# Redesigning a nanobody against a bacterial carrier domain

The target is a bacterial carrier domain-containing protein.

Target sequence: MSDSGAGSTLDGVVEVIVSTLGIADRAASLDAETELFGAMPELDSLAVLDLIASLEDRFEITIDDDFVTGDAFLTIGSLARLVESLTS

Starting nanobody, numbered sequentially: QVQLVESGGGLVQPGGRLRLSCAASGFTSSVYLMQWYRQSPGTERELVAAIIIGIGLVDYGDSVKGRFTISRDNAKTTVYLEMNSLKPEDTATYYCSATRRRKSYWGRGTQVTVSS

Computed backbone of the complex, before any changes:
């Protein structure tokens, strides 16, 4: 059984981001090219900690400290690729 | 043993400047978040500045934005807080904090007193 429209890693990462930051009203404007720290002033250092914890819970993964890098957190797309690489 | 040691506190005139240092030791791997907090008697502990080491993201509390600068050395073992244009309201005990694998460690604090 497939769950079309809800199964992509990118969509799941966007859902976690908007939930963590309380910005569901801007969900439609977020895509893989959106810069994490350029477009979302709500994403401060403490919000990054919350985001990581929520991603770990949502995708059932462990994001070790060594993965928390500027490359991985550049865009929503780069973050989704990190999450996907840690999933199974 | 993990240790965070703050230094650089003291007594300074309003409008003055101070530089706080936080030396981290005993960590066996990278620390990804380091923060400065402050607390005055009768108040809640307040975030002053933060840096995510691997990303280089820095944040400041609203009351210090434009006046304080957080930075790190190249080895990422010492974090600094450059405090300019100090006000009596900045008087507090300043604490360094580090987060590793979602566990937070705290220093013992250093006193900053801004008084004429």
């Amino acid at each position: 059984m497939s769950d079309s429209g809800a199964g992509s890693t990118l969509d799941g990462v966007v859902e976690v981001i908007v939930s963590t930051l309380g910005i569901a009203d801007r969900a439609a404007s977020l895509d893989a090219e959106t810069e994490l720290f350029g477009a979302m002033p709500e994403l401060d250092s403490l919000a990054v900690l919350d985001l990581i914890a929520s991603l770990e819970d949502r995708f059932e993964i462990t994001i070790d400290d060594d993965f928390v890098t500027g490359d991985a957190f550049l865009t929503i797309g780069s973050l989704a690729r990190l999450v996907e690489s840690l999933t199974s | 043993q993990v240790q965070l040691v703050e230094s650089g506190g003291g007594l300074v005139q309003p409008g003055g400047r101070l530089r706080l240092s936080c030396a981290a030791s005993g960590f066996t791997s990278s620390v990804y978040l380091m923060q400065w907090y402050r607390q005055s008697p009768g108040t809640e502990r307040e975030l002053v500045a933060a840096i995510i080491i691997g990303i280089g993201l820095v944040d400041y509390g609203d009351s210090v934005k434009g006046r304080f600068t957080i930075s790190r050395d190249n080895a990422k073992t010492t974090v600094y807080l450059e405090m300019n244009s100090l006000k009596p309201e900045d008087t507090a005990t300043y604490y360094c904090s580090a987060t590793r694998r979602r566990k937070s460690y705290w220093g013992r604090g250093t006193q900053v007193t801004v008084s004429s």

All structures and outcomes described here are computed predictions, not experimental findings.

## Trial 1

The nanobody first receives p.Val31Pro/p.Ile55Met. Val31, in CDR1, has no stable target contact, while Ile55, in CDR2, lies against target Phe37, Val68, Thr69 and Phe73. Predicted binding is improved, and this design becomes the baseline.

Met55 keeps those contacts and adds target Val48, binder Arg101 gains a salt bridge to target Asp64, and Pro31 stays disengaged. Flexible methionine plausibly fits this hydrophobic patch better, though neither substitution can be credited separately.

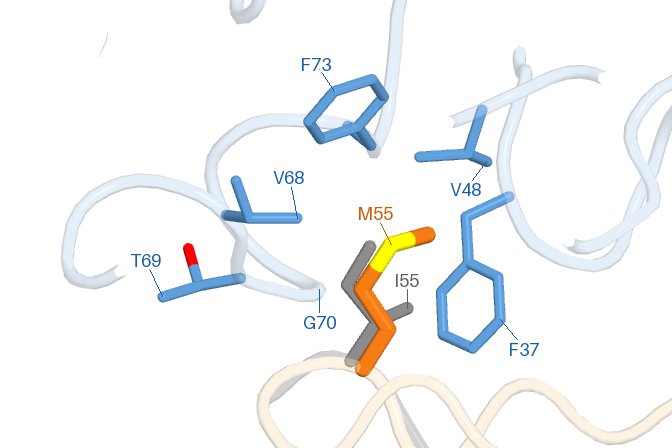
The p.Ile55Met site with target Phe37, Val48, Val68 and Phe73 (old side chain gray, new orange, target blue). The close-ups each come from a single predicted structure, whose polar contacts are dashed; only those that persist from model to model count as bonds in the text.

## Trial 2

In p.Ser30Ile/p.Arg100His, the CDR1 serine has no lasting partner, whereas the CDR3 arginine forms salt bridges with target Asp65 and Asp66. The pair is predicted to be harmful.

Ile30 and His100 only graze Asp65, and contacts rearrange elsewhere. Histidine is mostly uncharged, so lost charge pairing is a likely cost.

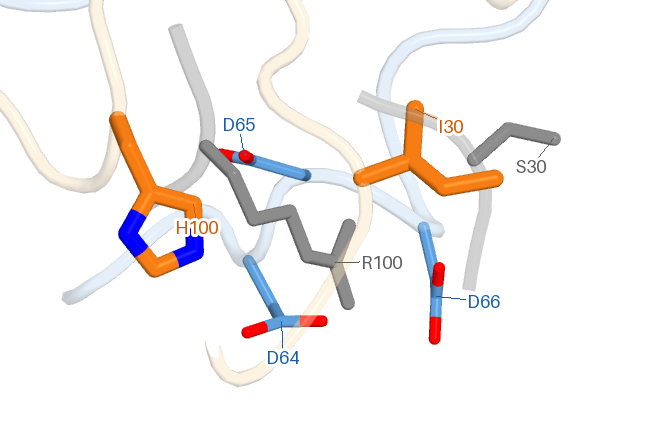
The p.Ser30Ile/p.Arg100His sites with target Asp64, Asp65 and Asp66.

## Trial 3

Binder Thr99, in CDR3, only brushes target Asp65. Removing its side chain with p.Thr99Gly is expected to reduce affinity.

Gly99 has no persistent contact, and binder Arg101 loses its backbone hydrogen bond to Asp65. Glycine may loosen the loop that positions this arginine.

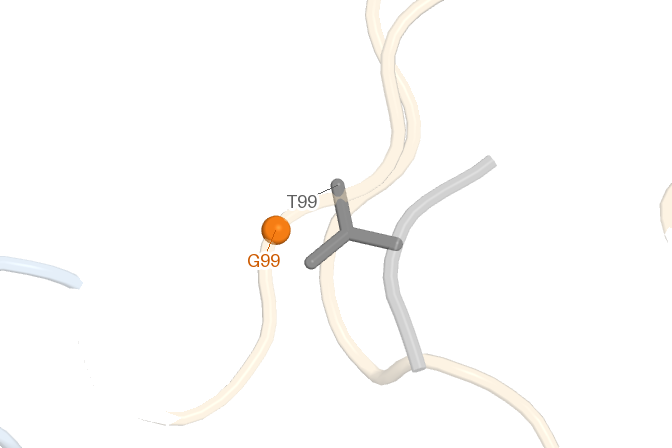
The p.Thr99Gly site, with no target residue near enough to draw.

## Trial 4

Next comes p.Tyr32Trp/p.Arg100Lys. Tyr32, in CDR1, rests on target Leu49, Ile52, Asp65 and Val68, and Arg100 pairs with target Asp65 and Asp66. Predicted binding is reduced.

Trp32 touches the same residues, but Lys100 loses the Asp66 bridge and binder Arg101 its backbone hydrogen bond to Asp65. That points toward the lysine without clearing the tryptophan.

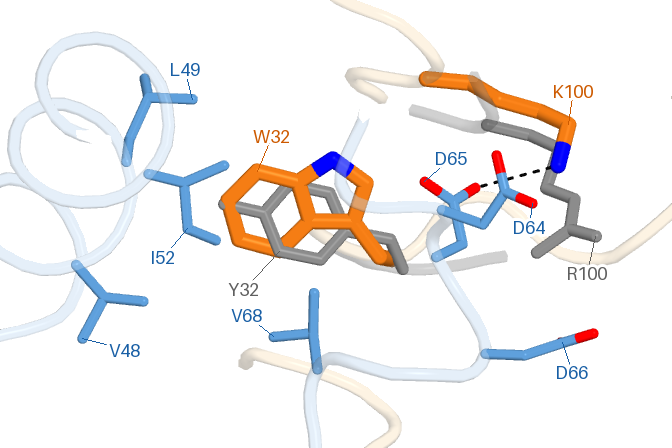
The p.Tyr32Trp/p.Arg100Lys sites with target Leu49, Ile52, Asp65, Asp66 and Val68.

## Trial 5

Asp59, in CDR2, hydrogen-bonds to the backbone and side chain of target Ser45 while sitting near the like charge of target Asp44. The substitution p.Asp59His is predicted to be deleterious.

His59 hydrogen-bonds to Asp44 and touches target Leu46, but gives up Ser45; binder Met55 also loses target Val48. The Ser45 bonds seem to outweigh any relief from repulsion.

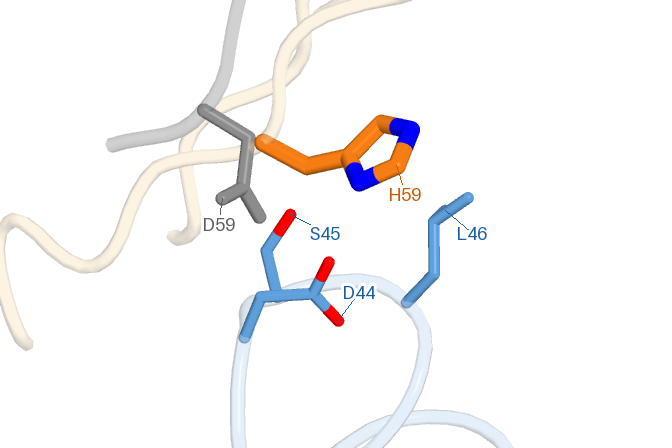
The p.Asp59His site with target Asp44, Ser45 and Leu46.

## Trial 6

With p.Asp59Asn, the same partner of target Ser45 becomes an amide of similar size. Affinity is expected to fall.

Asn59 still bonds to the serine's side chain but no longer to its backbone. A carboxylate, which accepts hydrogen bonds through either oxygen, probably suits this site better.

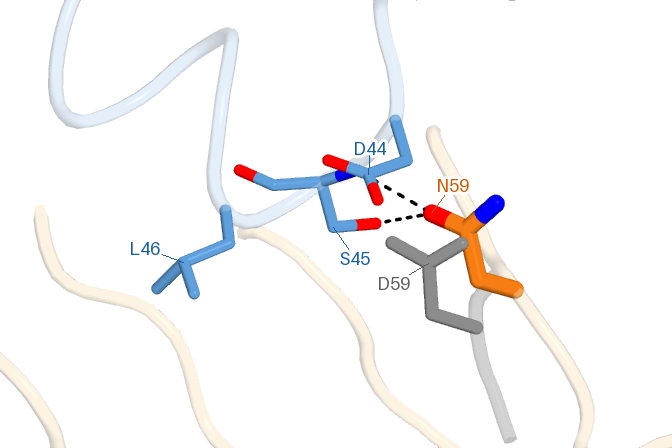
The p.Asp59Asn site with target Asp44, Ser45 and Leu46.

## Trial 7

The CDR2 pair p.Ile52Tyr/p.Asp59Leu replaces binder Ile52, which leans on target Ser45 and Val48, and the aspartate bonded to that serine. It is predicted to be very harmful.

No reliable binding arrangement emerges, so there are no new contacts to read. Tyrosine may crowd the interface, and a leucine side chain cannot hydrogen-bond, but their effects are inseparable here.

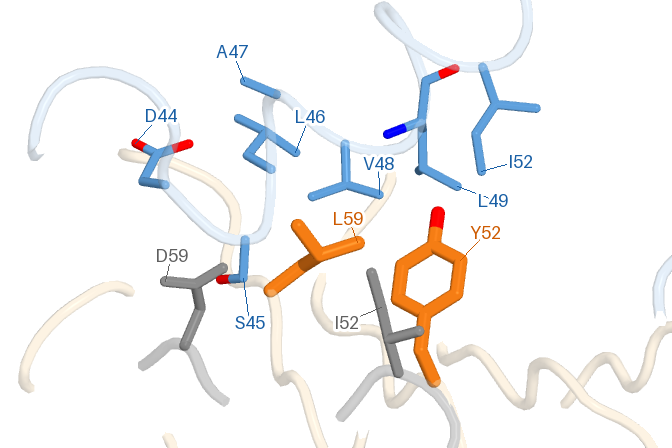
The p.Ile52Tyr/p.Asp59Leu sites with target Asp44, Ser45, Val48 and Leu49.

## Trial 8

Ser29, in CDR1, makes glancing contact with target Asp66. Deleting its hydroxyl with p.Ser29Ala is predicted to be neutral, and the baseline keeps serine.

Ala29 touches Asp66 just as lightly, suggesting the hydroxyl contributes little here. Binder Asp59 loses its bond to the target Ser45 backbone without evident cost, so that bond alone may not explain trial 6.

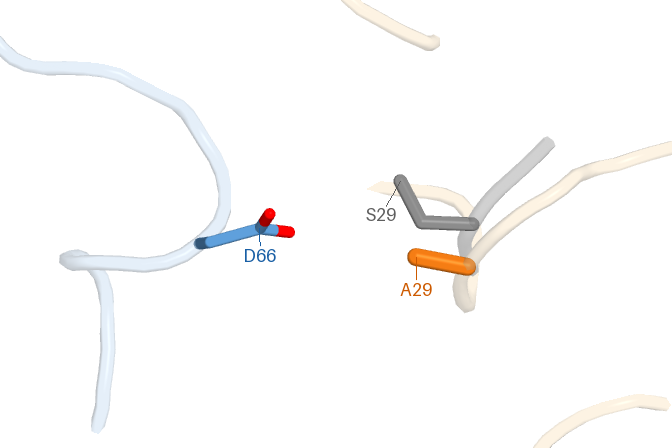
The p.Ser29Ala site with target Asp66.

## Trial 9

Here p.Arg100Lys appears alone, replacing the arginine that bridges target Asp65 and Asp66. Predicted binding is reduced.

Lys100 finds no steady partner and the nanobody shifts: its Ser29 and Pro31 engage Asp65, while its Tyr32 leaves target Leu49, Asp65 and Val68. Positive charge alone appears insufficient, perhaps because arginine's broad guanidinium better spans neighboring carboxylates.

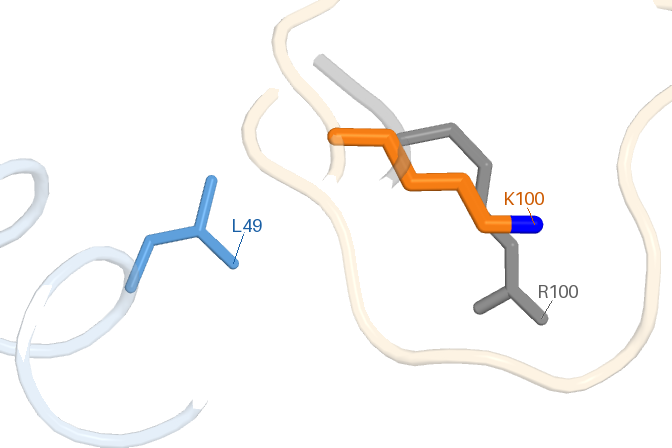
The p.Arg100Lys site with target Leu49, the old binder overlaid on the new pose.

## Trial 10

The single substitution p.Arg100His puts an imidazole in place of that same link to target Asp65 and Asp66. It is predicted to be deleterious.

His100 disengages, binder Arg101 loses its backbone bond to Asp65, and binder Tyr32 leaves target Val68. New contacts, including a salt bridge from binder Arg102 to target Asp57, apparently fail to compensate.

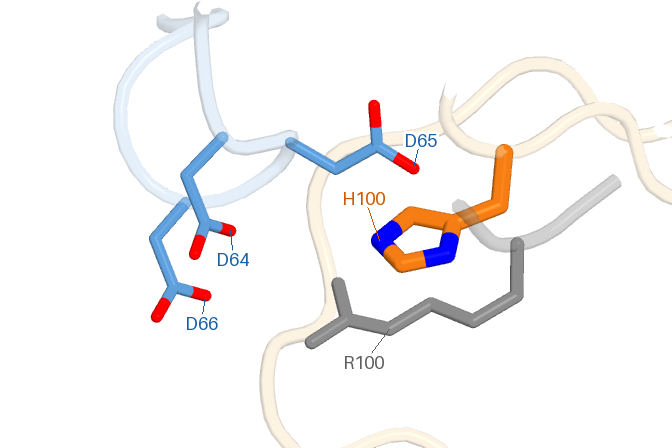
The p.Arg100His site with target Asp64, Asp65 and Asp66.

## Trial 11

Binder Met55 nestles among target Phe37, Val48, Val68, Thr69 and Phe73. Enlarging it through p.Met55Trp is expected to reduce affinity sharply.

The nanobody can no longer be placed with confidence. A rigid indole is probably too bulky for a patch that accommodates isoleucine and methionine.

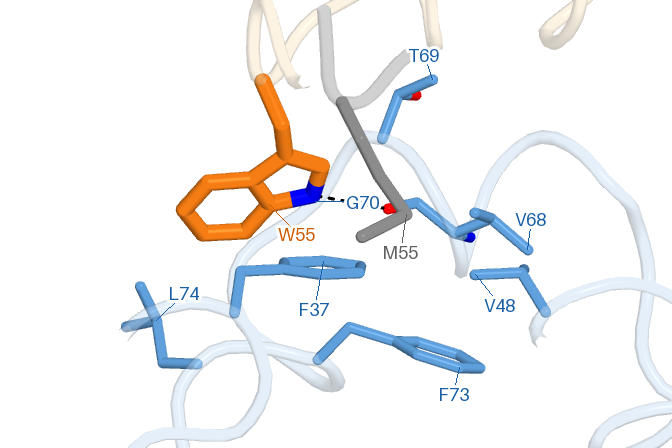
The p.Met55Trp site with target Phe37, Val48, Val68 and Phe73.

## Trial 12

The substitution p.Tyr32Gly removes the CDR1 ring lying across target Leu49, Ile52, Asp65 and Val68. It is predicted to be beneficial and enters the baseline.

Gly32 merely skims Asp65, while binder Leu57 gains target Val48. The contacts do not readily explain the gain; possibly the ring hinders seating of the rest of the interface.

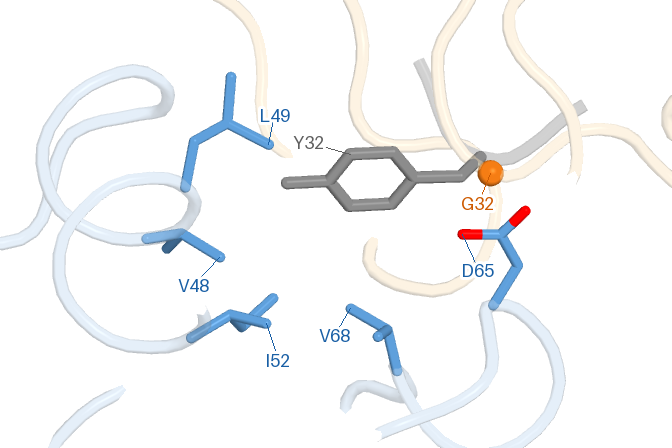
The p.Tyr32Gly site with target Leu49, Ile52, Asp65 and Val68.

## Trial 13

Now p.Gly32Leu puts a side chain on that glycine, which scarcely reaches target Asp65. This is expected to enhance affinity, and leucine is carried forward.

Leu32 settles against target Asp65 and Val68. Binder Met55 adds target Gly70, while binder Leu57 lets go of target Val48. A medium aliphatic side chain seems to restore useful packing while fitting better than tyrosine.

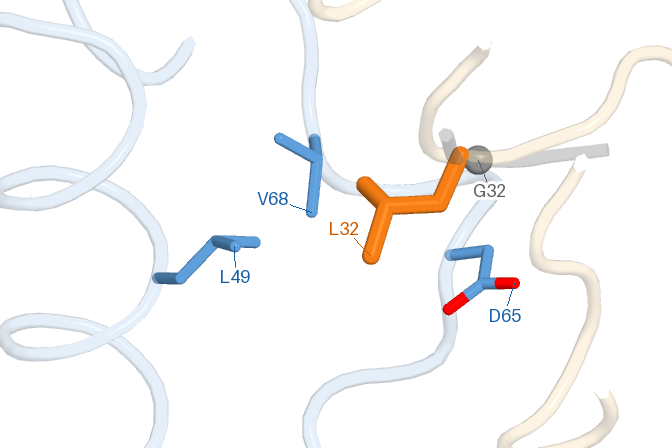
The p.Gly32Leu site with target Leu49, Asp65 and Val68.

## Trial 14

In CDR2, p.Gly56Ile/p.Leu57Asp changes a glycine that grazes target Phe37 and a leucine covering target Phe37, Leu43, Asp44 and Ser45. Predicted binding is greatly reduced.

Ile56 adds no contact, and binder Asp57 retains only Phe37. Trading hydrophobic packing for negative charge near Asp44 is a plausible cause, though replacing glycine could also strain the loop.

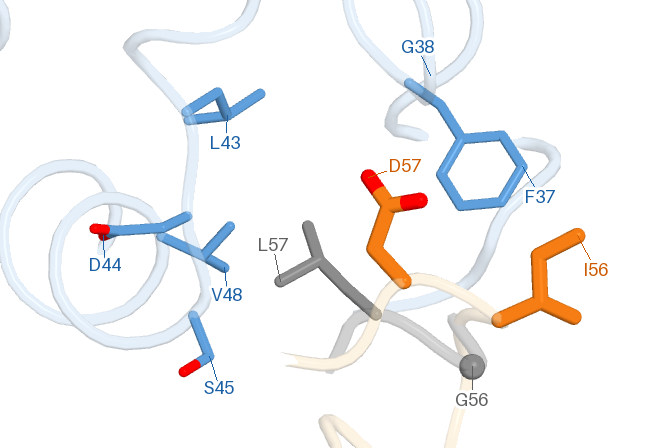
The p.Gly56Ile/p.Leu57Asp sites with target Phe37, Leu43, Asp44 and Ser45.

## Trial 15

The substitution p.Arg100His returns on the Leu32 baseline, where the arginine pairs only with target Asp66. It is predicted to be harmless, but brings no gain and is not kept.

His100 brushes target Asp65; binder Ser29 loses a hydrogen bond to Asp66, and binder Ile52 gains target Val48. Arg100 may matter less now because it does less, and binder Arg101 also pairs with Asp66 in this baseline.

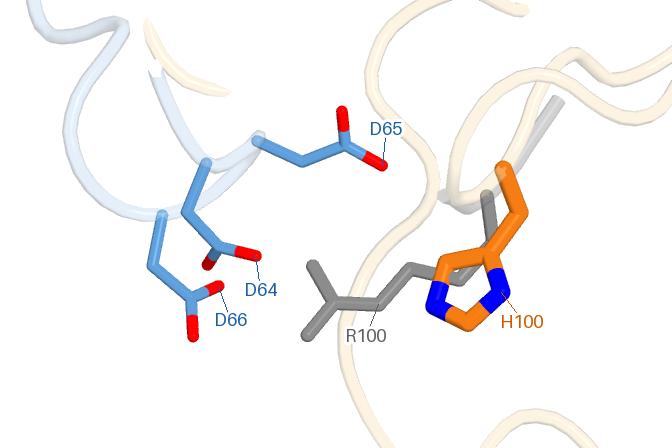
The p.Arg100His site with target Asp64, Asp65 and Asp66.

## Trial 16

Binder Leu57, lying against target Phe37, Leu43, Asp44 and Ser45, becomes aromatic in p.Leu57Phe. The change is predicted to be strongly deleterious.

Phe57 keeps all but Leu43, and binder Ile52 gains target Val48. So small a difference hardly explains the penalty, though a flat ring may fit poorly where branched leucine sits.

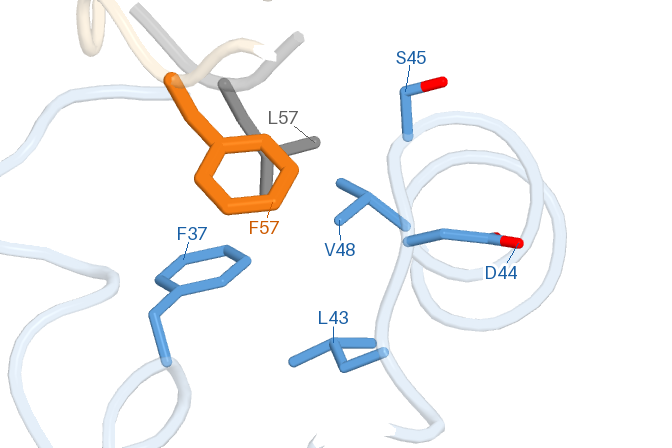
The p.Leu57Phe site with target Phe37, Leu43, Asp44 and Ser45.

## What the target wants

The best design carries p.Val31Pro/p.Tyr32Leu/p.Ile55Met. Its predicted binding is greatly improved over the start, and its interface is confidently modelled.

Final sequence: QVQLVESGGGLVQPGGRLRLSCAASGFTSSPLLMQWYRQSPGTERELVAAIIIGMGLVDYGDSVKGRFTISRDNAKTTVYLEMNSLKPEDTATYYCSATRRRKSYWGRGTQVTVSS

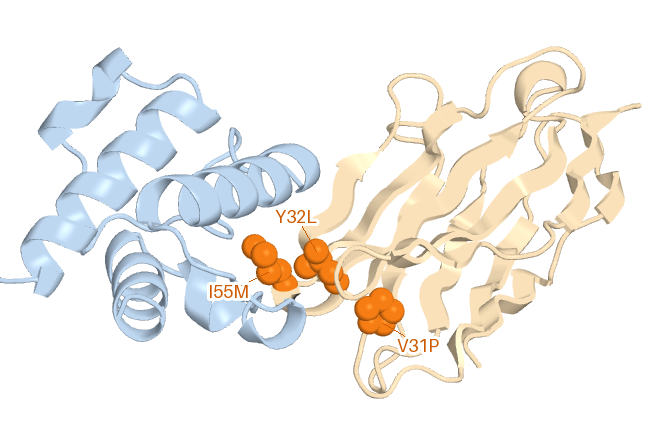
The final complex, with the target pale blue, the binder pale orange and side chains that differ from the start as orange spheres.

The predictions favor an aliphatic core in CDR2: Met55 in the target patch around Phe37, Val68 and Phe73, Leu57 against target Phe37 and Leu43, and binder Ile52 on target Ser45 and Leu49. In CDR1, position 32 prefers leucine to glycine, and glycine to tyrosine.

Around this core they favor specific polar partners. Binder Asp59 hydrogen-bonds to target Ser45, binder Gly54 pairs backbones with target Gly70, and CDR3 Arg100 and Arg101 meet the target's acidic Asp64–Asp66 stretch, although the need for Arg100 depends on context.

They disfavor aromatic bulk at binder positions 55 and 57, glycine at 99, replacement of Asp59 and, less certainly, negative charge at 57.